# Fitting a nanobody to a YdhG-like protein

The target, a bacterial YdhG-like domain-containing protein: MSDLPAVFAALTKIMQPYASTLDVKKDDTSELYVDTTHIQKNKKPLFFGAVQIKKSYVSYHLMPVYVKPELLDGLSPELTARMQGKSCFNFSKVEAPLFKELAALTKAGYASYKAQGFV

The starting binder, a nanobody (VHH) of 119 residues: EVQLVESGGGLVQAGGSLRLSCAASGFTVSDYLMYWYRQAPGKQRVVVASIYFNGGTYYSNSVKGRFTISRDNAKNTVYLQMNSLKPEDTAVYYCARIDIEGYYLYDHWGQGTQVTVSS

The two are predicted to dock like this:
């Protein structure tokens, strides 16, 4: 039996330091959803990241890795195997080594957005 | 109506150069994230270069130092200057505009232009 609330709590702990300085659109027991304050030319805010409980896993969305794909260079095969699409990682259990790697990736993602003037 | 038309591909000897063009209509190229992707035979489509809203650029490690993305806002055109070409650069090259709405990505792709690098 997966403990999705525990997975969600561990993943939100990774994103929460960045969320405190950005535009949090949702923050409840099933979702943390964070935009930047940067408004794109299409009039939509630029998304930063989200953590969402799904039926059988928790999604960790990190838009900076799509905007700057070289952030994924050197990612472990194990963390890469958790990717769905171009900016999302899915987990069904707490995996401390991968979450440590994901925390480093999130830090690099935020720094990339800052260097580009999005935050 | 959004349209992207790539041109400038062809057959070139290793060590040579090509300049790809992406003529855009229906939108202003400086208002969006614009990407060059390539798809080698039997491989997934991967990003090679991006140009951001503020004119900042990104390059994958495999092309960094050899390829240059640029845009000409007066002609509404994005370019990819490809120098020091290698046989492994052989691929169909696509120009893309990516819209970001939350964690959703909405792609507009051109039809692609073939680049073949002979040894």
């Amino acid at each position: 039996m997966s403990d999705l609330p525990a997975v969600f709590a561990a993943l939100t702990k990774i994103m929460q330091p960045y969320a405190s300085t950005l535009d949090v659109k949702k923050d409840d027991t099933s979702e943390l959803y964070v935009d930047t304050t940067h408004i794109q030319k299409n009039k939509k805010p630029l998304f930063f990241g989200a953590v969402q409980i799904k039926k059988s896993y928790v999604s960790y969305h990190l838009m900076p890795v799509y905007v700057k794909p070289e952030l994924l260079d050197g990612l472990s095969p194990e963390l890469t195997a958790r990717m769905q699409g171009k900016s999302c990682f899915n987990f069904s259990k707490v995996e401390a080594p991968l979450f440590k790697e994901l925390a480093a990736l999130t830090k690099a993602g935020y720094a990339s957005y800052k260097a580009q003037g999005f935050v | 109506e959004v349209q992207l038309v790539e041109s400038g591909g062809g057959l070139v000897q290793a060590g040579g150069s090509l300049r790809l063009s992406c003529a855009a209509s229906g939108f202003t190229v400086s208002d969006y994230l614009m990407y060059w992707y390539r798809q080698a035979p039997g491989k997934q489509r991967v990003v090679v270069a991006s140009i951001y809203f503020n004119g900042g650029t990104y390059y994958s490690n495999s092309v960094k130092g050899r390829f240059t993305i640029s845009r000409d806002n007066a002609k509404n055109t994005v370019y990819l200057q490809m120098n020091s070409l290698k046989p492994e650069d052989t691929a169909v090259y696509y120009c893309a505009r990516i819209d970001i709405e939350g964690y959703y990505l909405y792609d507009h792709w051109g039809q692609g232009t073939q680049v073949t690098v002979s040894s």

The site on the target includes helical residues (M63, Y66, V67, E70, A115, Q116), strand residues (E31, Y33, A50, H61) and loop residues (Q40, K41, N42, L46, F47, K68, F118). Numbering runs sequentially along each chain and follows no antibody scheme.

All structures and binding outcomes here come from computation, not from measurement. Mutations are always in the binder, and each mutant is made from and compared with the template, the best design so far. The first template is the starting nanobody, which cannot be placed reliably on the target.

## The CDR3 and CDR2 loops

G102V/Y103W enlarges two neighbouring CDR3 residues whose starting contacts are unknown. Would this mutant outcompete the template for the target?

No, it is predicted to lose, and the template stays. The mutant has no dependable placement either, so contacts cannot explain the result.

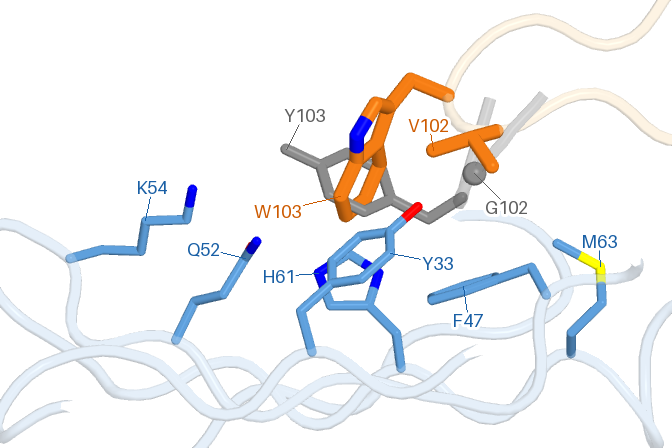
G102V/Y103W, with old side chains in gray, new ones in orange, and target Y33, F47, Q52, K54, H61 and M63 in blue. Only one of the repeated predictions is pictured each time, with dashes for its possible hydrogen bonds; the discussion ignores those that don't recur across predictions.

I100W puts a large aromatic ring at another CDR3 position with no assigned partners. Would it hurt how the binder sticks to the target?

Yes, it is predicted to hurt, and I100 remains. Tryptophan may be too bulky here, but without a trustworthy pose that is a guess.

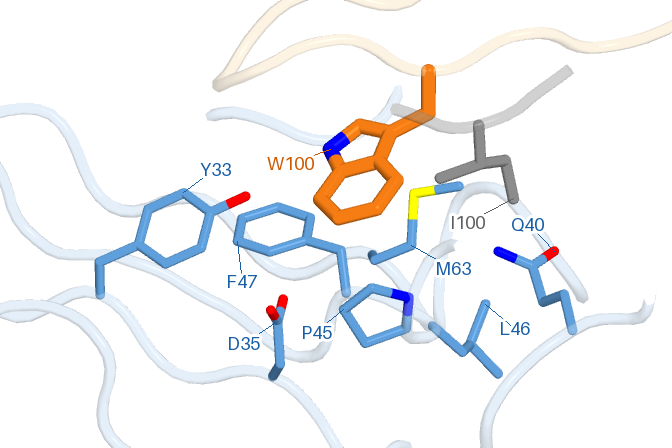
I100W with target Q40, L46, F47 and M63.

G56I/Y58H changes two CDR2 residues, again with unknown starting contacts. In terms of binding, is it an improvement or a regression?

Neither: it is modelled on par with the template and is not carried forward. It does have a defined pose, in which I56 grazes target Q116 and H58 rests against target K68, but these contacts appear to add little.

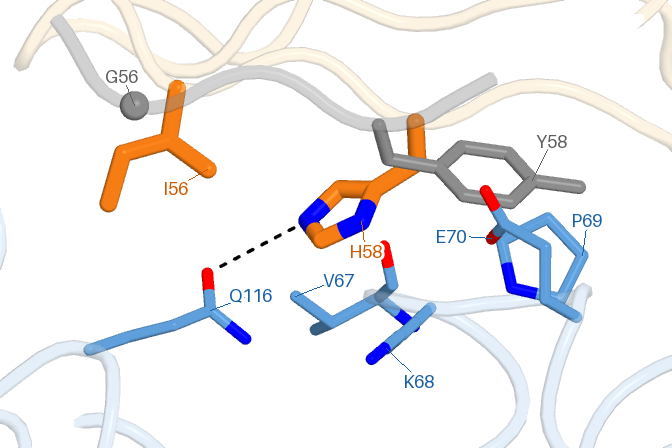
G56I/Y58H with target V67, K68, E70 and Q116.

D107E lengthens an acidic CDR3 side chain, so far without known partners, by one carbon. If it were adopted, would it be worth keeping?

Yes, predicted binding improves, and this mutant becomes the template. E107 forms a hydrogen bond with target Y66. The charge is unchanged, so the likely advantage is the extra reach toward the tyrosine.

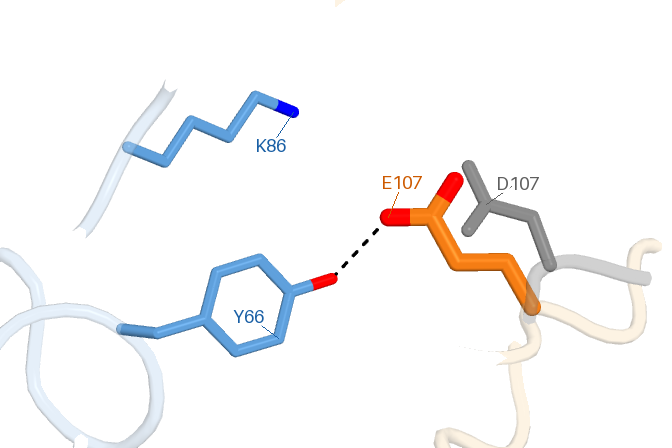
D107E with target Y66 and K86.

G102V/L105W adds bulk to CDR3, where G102 brushes target Y33, F47 and M63, and L105 lies against target M63 and Y66. Would this mutant outcompete the template?

No, it is predicted to lose by a wide margin and is dropped. The binder no longer settles into a reliable pose. Crowding near target M63 or the loss of glycine's flexibility could be responsible, but the two mutations cannot be separated.

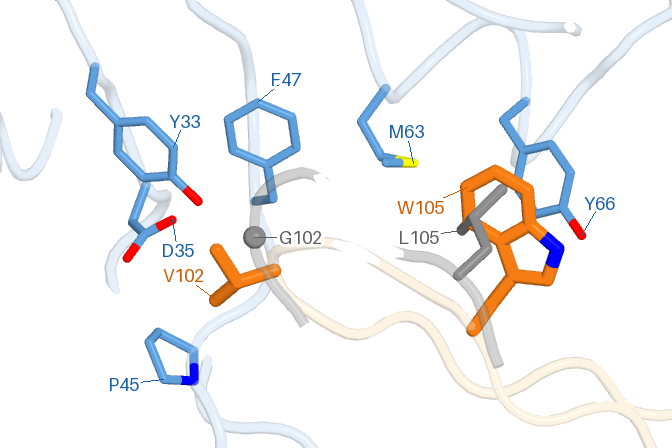
G102V/L105W with target Y33, F47, M63 and Y66.

## CDR2 and the surface around target E70 and Q116

In CDR2, Y52 hydrogen-bonds to the backbone of target V67 and leans on target V67 and Q116. In CDR3, I98 contacts target Y66. Would Y52H/I98M weaken the binder's hold?

Yes, it is expected to, so the template stands. H52 keeps both interactions with target V67, meets target K68 and hydrogen-bonds to target Q116, while M98 stays on target Y66. Elsewhere, binder Y37 gains a hydrogen bond to target K86, but binder Y35 loses its bond to the target V67 backbone, and binder Y103 loses target E31 and A50. These more distant losses may outweigh the gains.

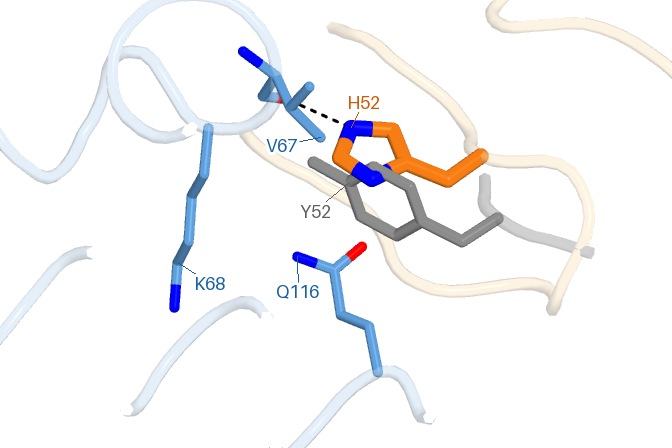
Y52H with target V67, K68 and Q116.

G56N/Y58S/I98L replaces a glycine with no lasting contact, a tyrosine lying against target E70, and the isoleucine on target Y66. Is it an improvement or a regression?

A predicted improvement, and all three mutations enter the template. N56 lightly touches target A115 and Q116, S58 hydrogen-bonds to target E70, and L98 remains on target Y66. The backbone of binder I100 gains a bond to target N42, although binder Y52 loses its bond to target V67 and binder Y103 loses target E31 and A50. A small hydroxyl side chain plausibly suits the glutamate better than a large ring, but this mutant alone cannot assign the credit.

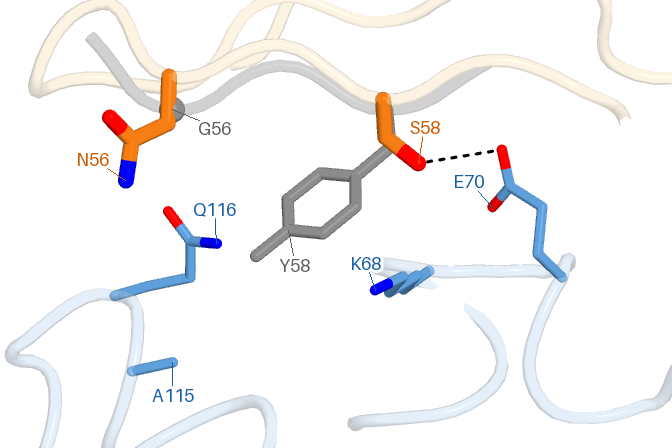
G56N/Y58S with target K68, E70, A115 and Q116.

F53Y/S58K/L105S alters three contacts: F53 on target F118, S58 bonded to target E70, and L105 on target M63 and Y66. Would this set be worth keeping?

No, computed binding declines sharply, and the set is discarded. No reliable pose remains to show why. Lysine might pair with target E70, but it also brings positive charge near target K68, and serine at binder position 105 gives up nonpolar surface.

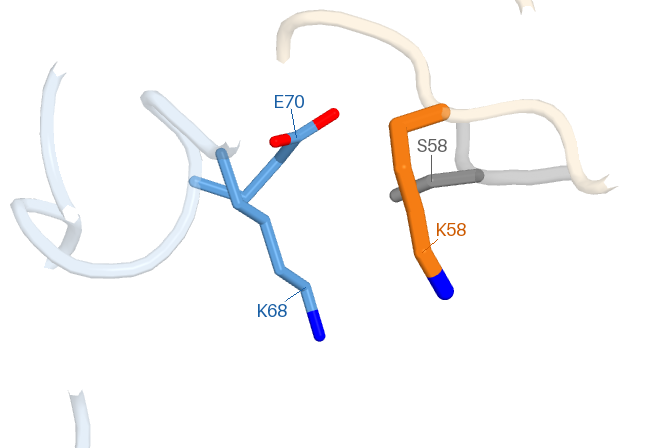
S58K with target K68 and E70.

S58H changes only the serine that hydrogen-bonds to target E70. Would this mutant outcompete the template?

No, it is predicted to fall far behind, so S58 stays. H58 sits against target K68 and Q116 and makes no bond to target E70. As a single mutation, it shows that position 58 matters, probably because serine is small enough to fit while offering its hydroxyl to the carboxylate.

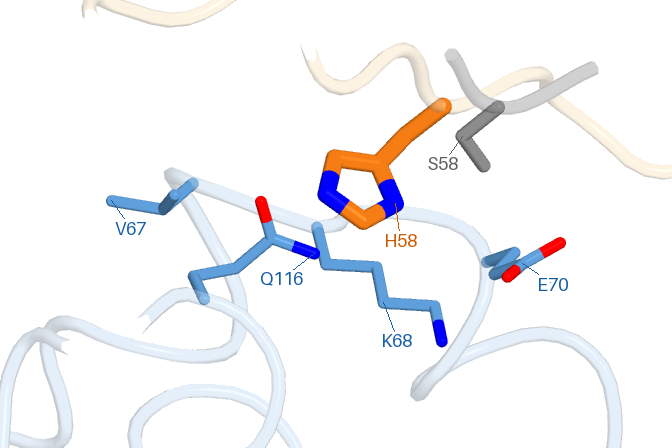
S58H with target V67, K68, E70 and Q116.

F53Q replaces the CDR2 ring resting on target F118 with a flexible, polar amide. Would it hurt how the binder sticks?

No, it is predicted to help a great deal, and it joins the template. Q53 still lies against target F118, and binder L33 now does too. Binder N54 gains contact with target Q116 and binder N56 hydrogen-bonds to it, while the bond from the binder I100 backbone to target N42 is lost. The slimmer side chain may let its neighbours settle closer to the target.

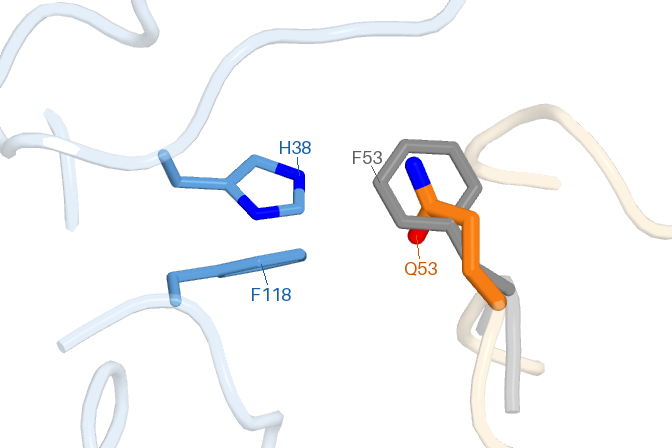
F53Q with target H38 and F118.

## CDR3 and CDR1 around target M63, Y66 and V67

In CDR3, D99 has no consistent partner, while L105 covers target M63 and Y66. For binding, is D99E/L105P an improvement or a regression?

An improvement, as modelled, and both mutations are carried forward. E99 just reaches target Q40 and N42, and P105 keeps contact with target Y66 but not M63. The contacts do not clearly explain the gain. Proline may stiffen the loop in a useful shape, though neither mutation is tested alone.

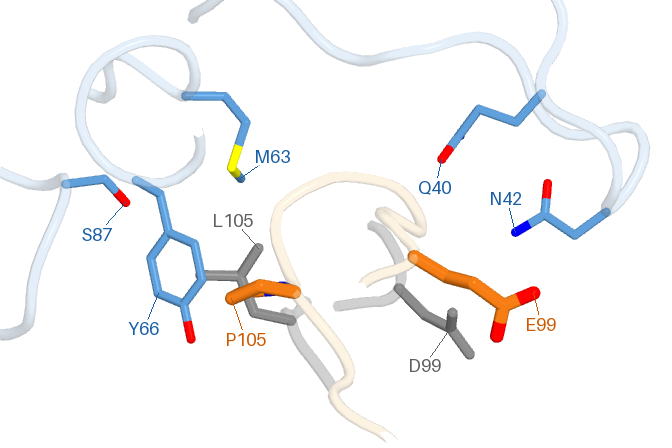
D99E/L105P with target Q40, N42, M63 and Y66.

Y35M removes a CDR1 tyrosine that presses on target V67 and hydrogen-bonds to its backbone. If it were adopted, would it be worth keeping?

Not especially: predicted binding barely changes, and the template keeps Y35. M35 only skims target Y66 and V67, and binder L33 leaves target F118. New hydrogen bonds from binder Y52 to the target V67 backbone and from binder Y103 to target Q52 may compensate.

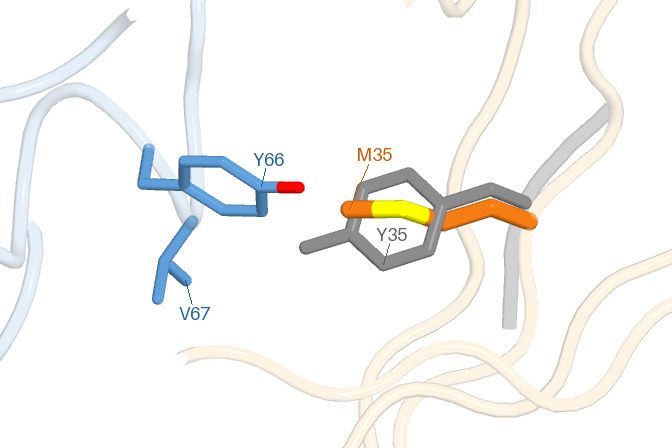
Y35M with target Y66 and V67.

E99 grazes target Q40 and N42, while I100 nestles against target L46 and M63 and bonds to target Q40 through its backbone. Would E99Y/I100D outcompete the template?

No, it is expected to lose heavily and is set aside. Y99 brushes target N42, and D100 stays beside target L46 and M63, bonding to the backbone of target F47. Despite gains that include a salt bridge from binder E107 to target K86, binder Y32, L33 and N54 lose interactions with target K41, F118 and A115, respectively. Placing a charge against nonpolar side chains is a likely cost, though E99Y may contribute.

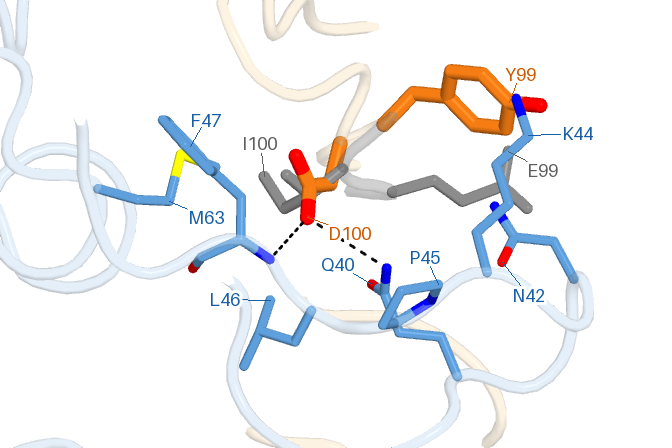
E99Y/I100D with target Q40, N42, L46, F47 and M63.

## Contacts with target F118, E70 and their neighbours

Q53F/N56G restores two starting residues, where Q53 lies on target F118 and N56 lightly touches target A115 and Q116. Would it hurt binding?

Yes, it is predicted to hurt, and the template is unchanged. F53 contacts target H38 as well as F118, while G56 has no lasting partner. The result agrees with the earlier preference for glutamine at position 53 and suggests that touching more residues need not mean a better fit.

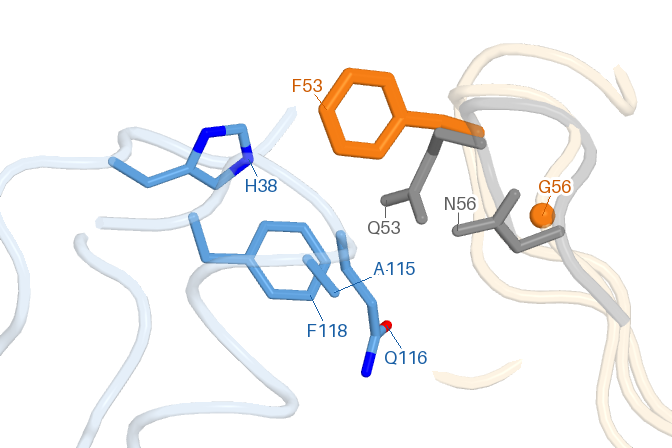
Q53F/N56G with target H38, A115, Q116 and F118.

S58Y/L98I also restores starting residues. S58 touches target K68 and hydrogen-bonds to target E70, and L98 sits on target Y66. Is this an improvement or a regression?

A large predicted regression, so neither mutation is kept. I98 still meets target Y66, now joined by binder I100. Y58 lies against target K68 and E70 without the hydrogen bond, and the backbone of binder S60 also loses its bond to that glutamate. Together with S58H, this points to a ring at position 58 as the likelier cause.

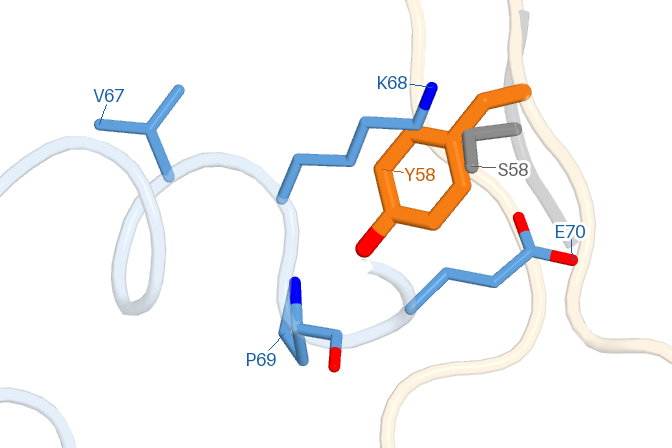
S58Y with target V67, K68, P69 and E70.

L33F/Q53L/I100Y spans all three CDRs. L33 contacts target V67 and F118, Q53 contacts target F118, and I100 contacts target L46 and M63, with a backbone bond to target Q40. Would these mutations be worth keeping?

No, modelled binding drops steeply, and the template stays. F33 adds target L46 to its partners, and L53 remains on target F118. Y100 lies against target M63, Y66 and V67, with backbone bonds to target Q40 and N42. Binder V47 and S50 pick up target E70, and binder Y52 picks up target K68, but binder N54, S60 and Y103 lose interactions with target Q116, E70 and E31, respectively. The larger rings may shift the whole binder, though no single mutation can be blamed.

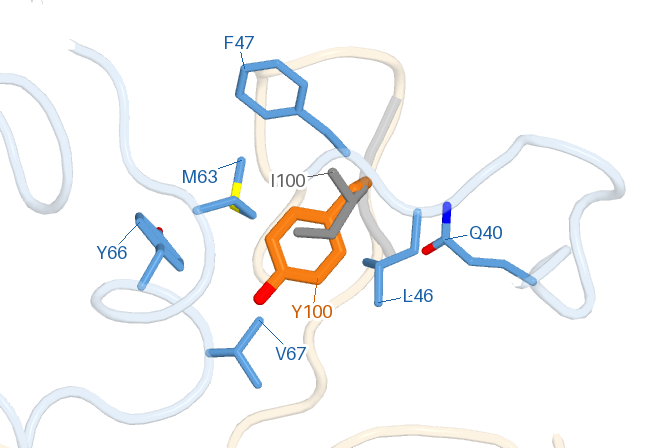
I100Y with target Q40, L46, M63, Y66 and V67.

## The whole interface

The best design carries F53Q/G56N/Y58S/I98L/D99E/L105P/D107E. It is predicted to bind far better than the starting nanobody, with a confidently modelled interface.

Its sequence: EVQLVESGGGLVQAGGSLRLSCAASGFTVSDYLMYWYRQAPGKQRVVVASIYQNGNTSYSNSVKGRFTISRDNAKNTVYLQMNSLKPEDTAVYYCARLEIEGYYPYEHWGQGTQVTVSS

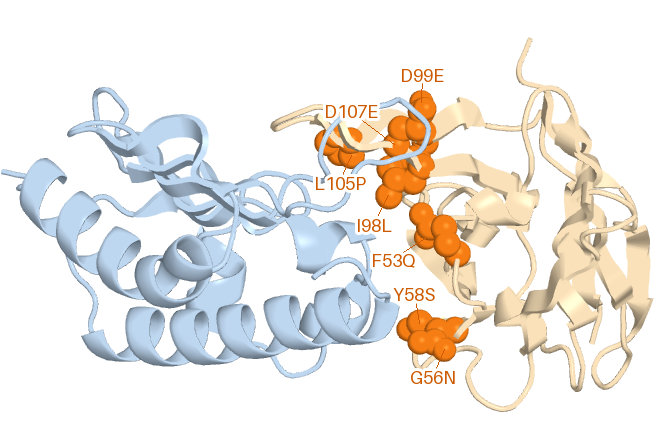
The final complex, with the target in pale blue, the binder in pale orange, and side chains that differ from the start as orange spheres.

## What this target wants from a binder

The predictions favor a nonpolar center of moderate bulk, bordered by hydrogen bonds. Binder L98 and P105 meet target Y66, binder I100 covers target L46 and M63, and binder L33, Y35 and Y52 gather around target V67, with methionine tolerated at position 35. Binder Y103 lies among target Y33, F47, A50 and H61 and bonds to target E31, while binder E101 forms a salt bridge with target K44.

Single mutations give the clearest predicted preferences: glutamine at binder position 53 beside target F118, a small serine at 58 to bond with target E70, and a glutamate at 107 long enough to reach target Y66. Binder N56, L98, E99 and P105 are supported only as parts of combinations.

The predictions disfavor rings at position 58, phenylalanine at 53 and tryptophan at 100. Combinations that put aspartate or tyrosine at 100, valine at 102, or tryptophan or serine at 105 also fare poorly. On this surface, the computed results favor side chains of suitable length and polarity over added bulk.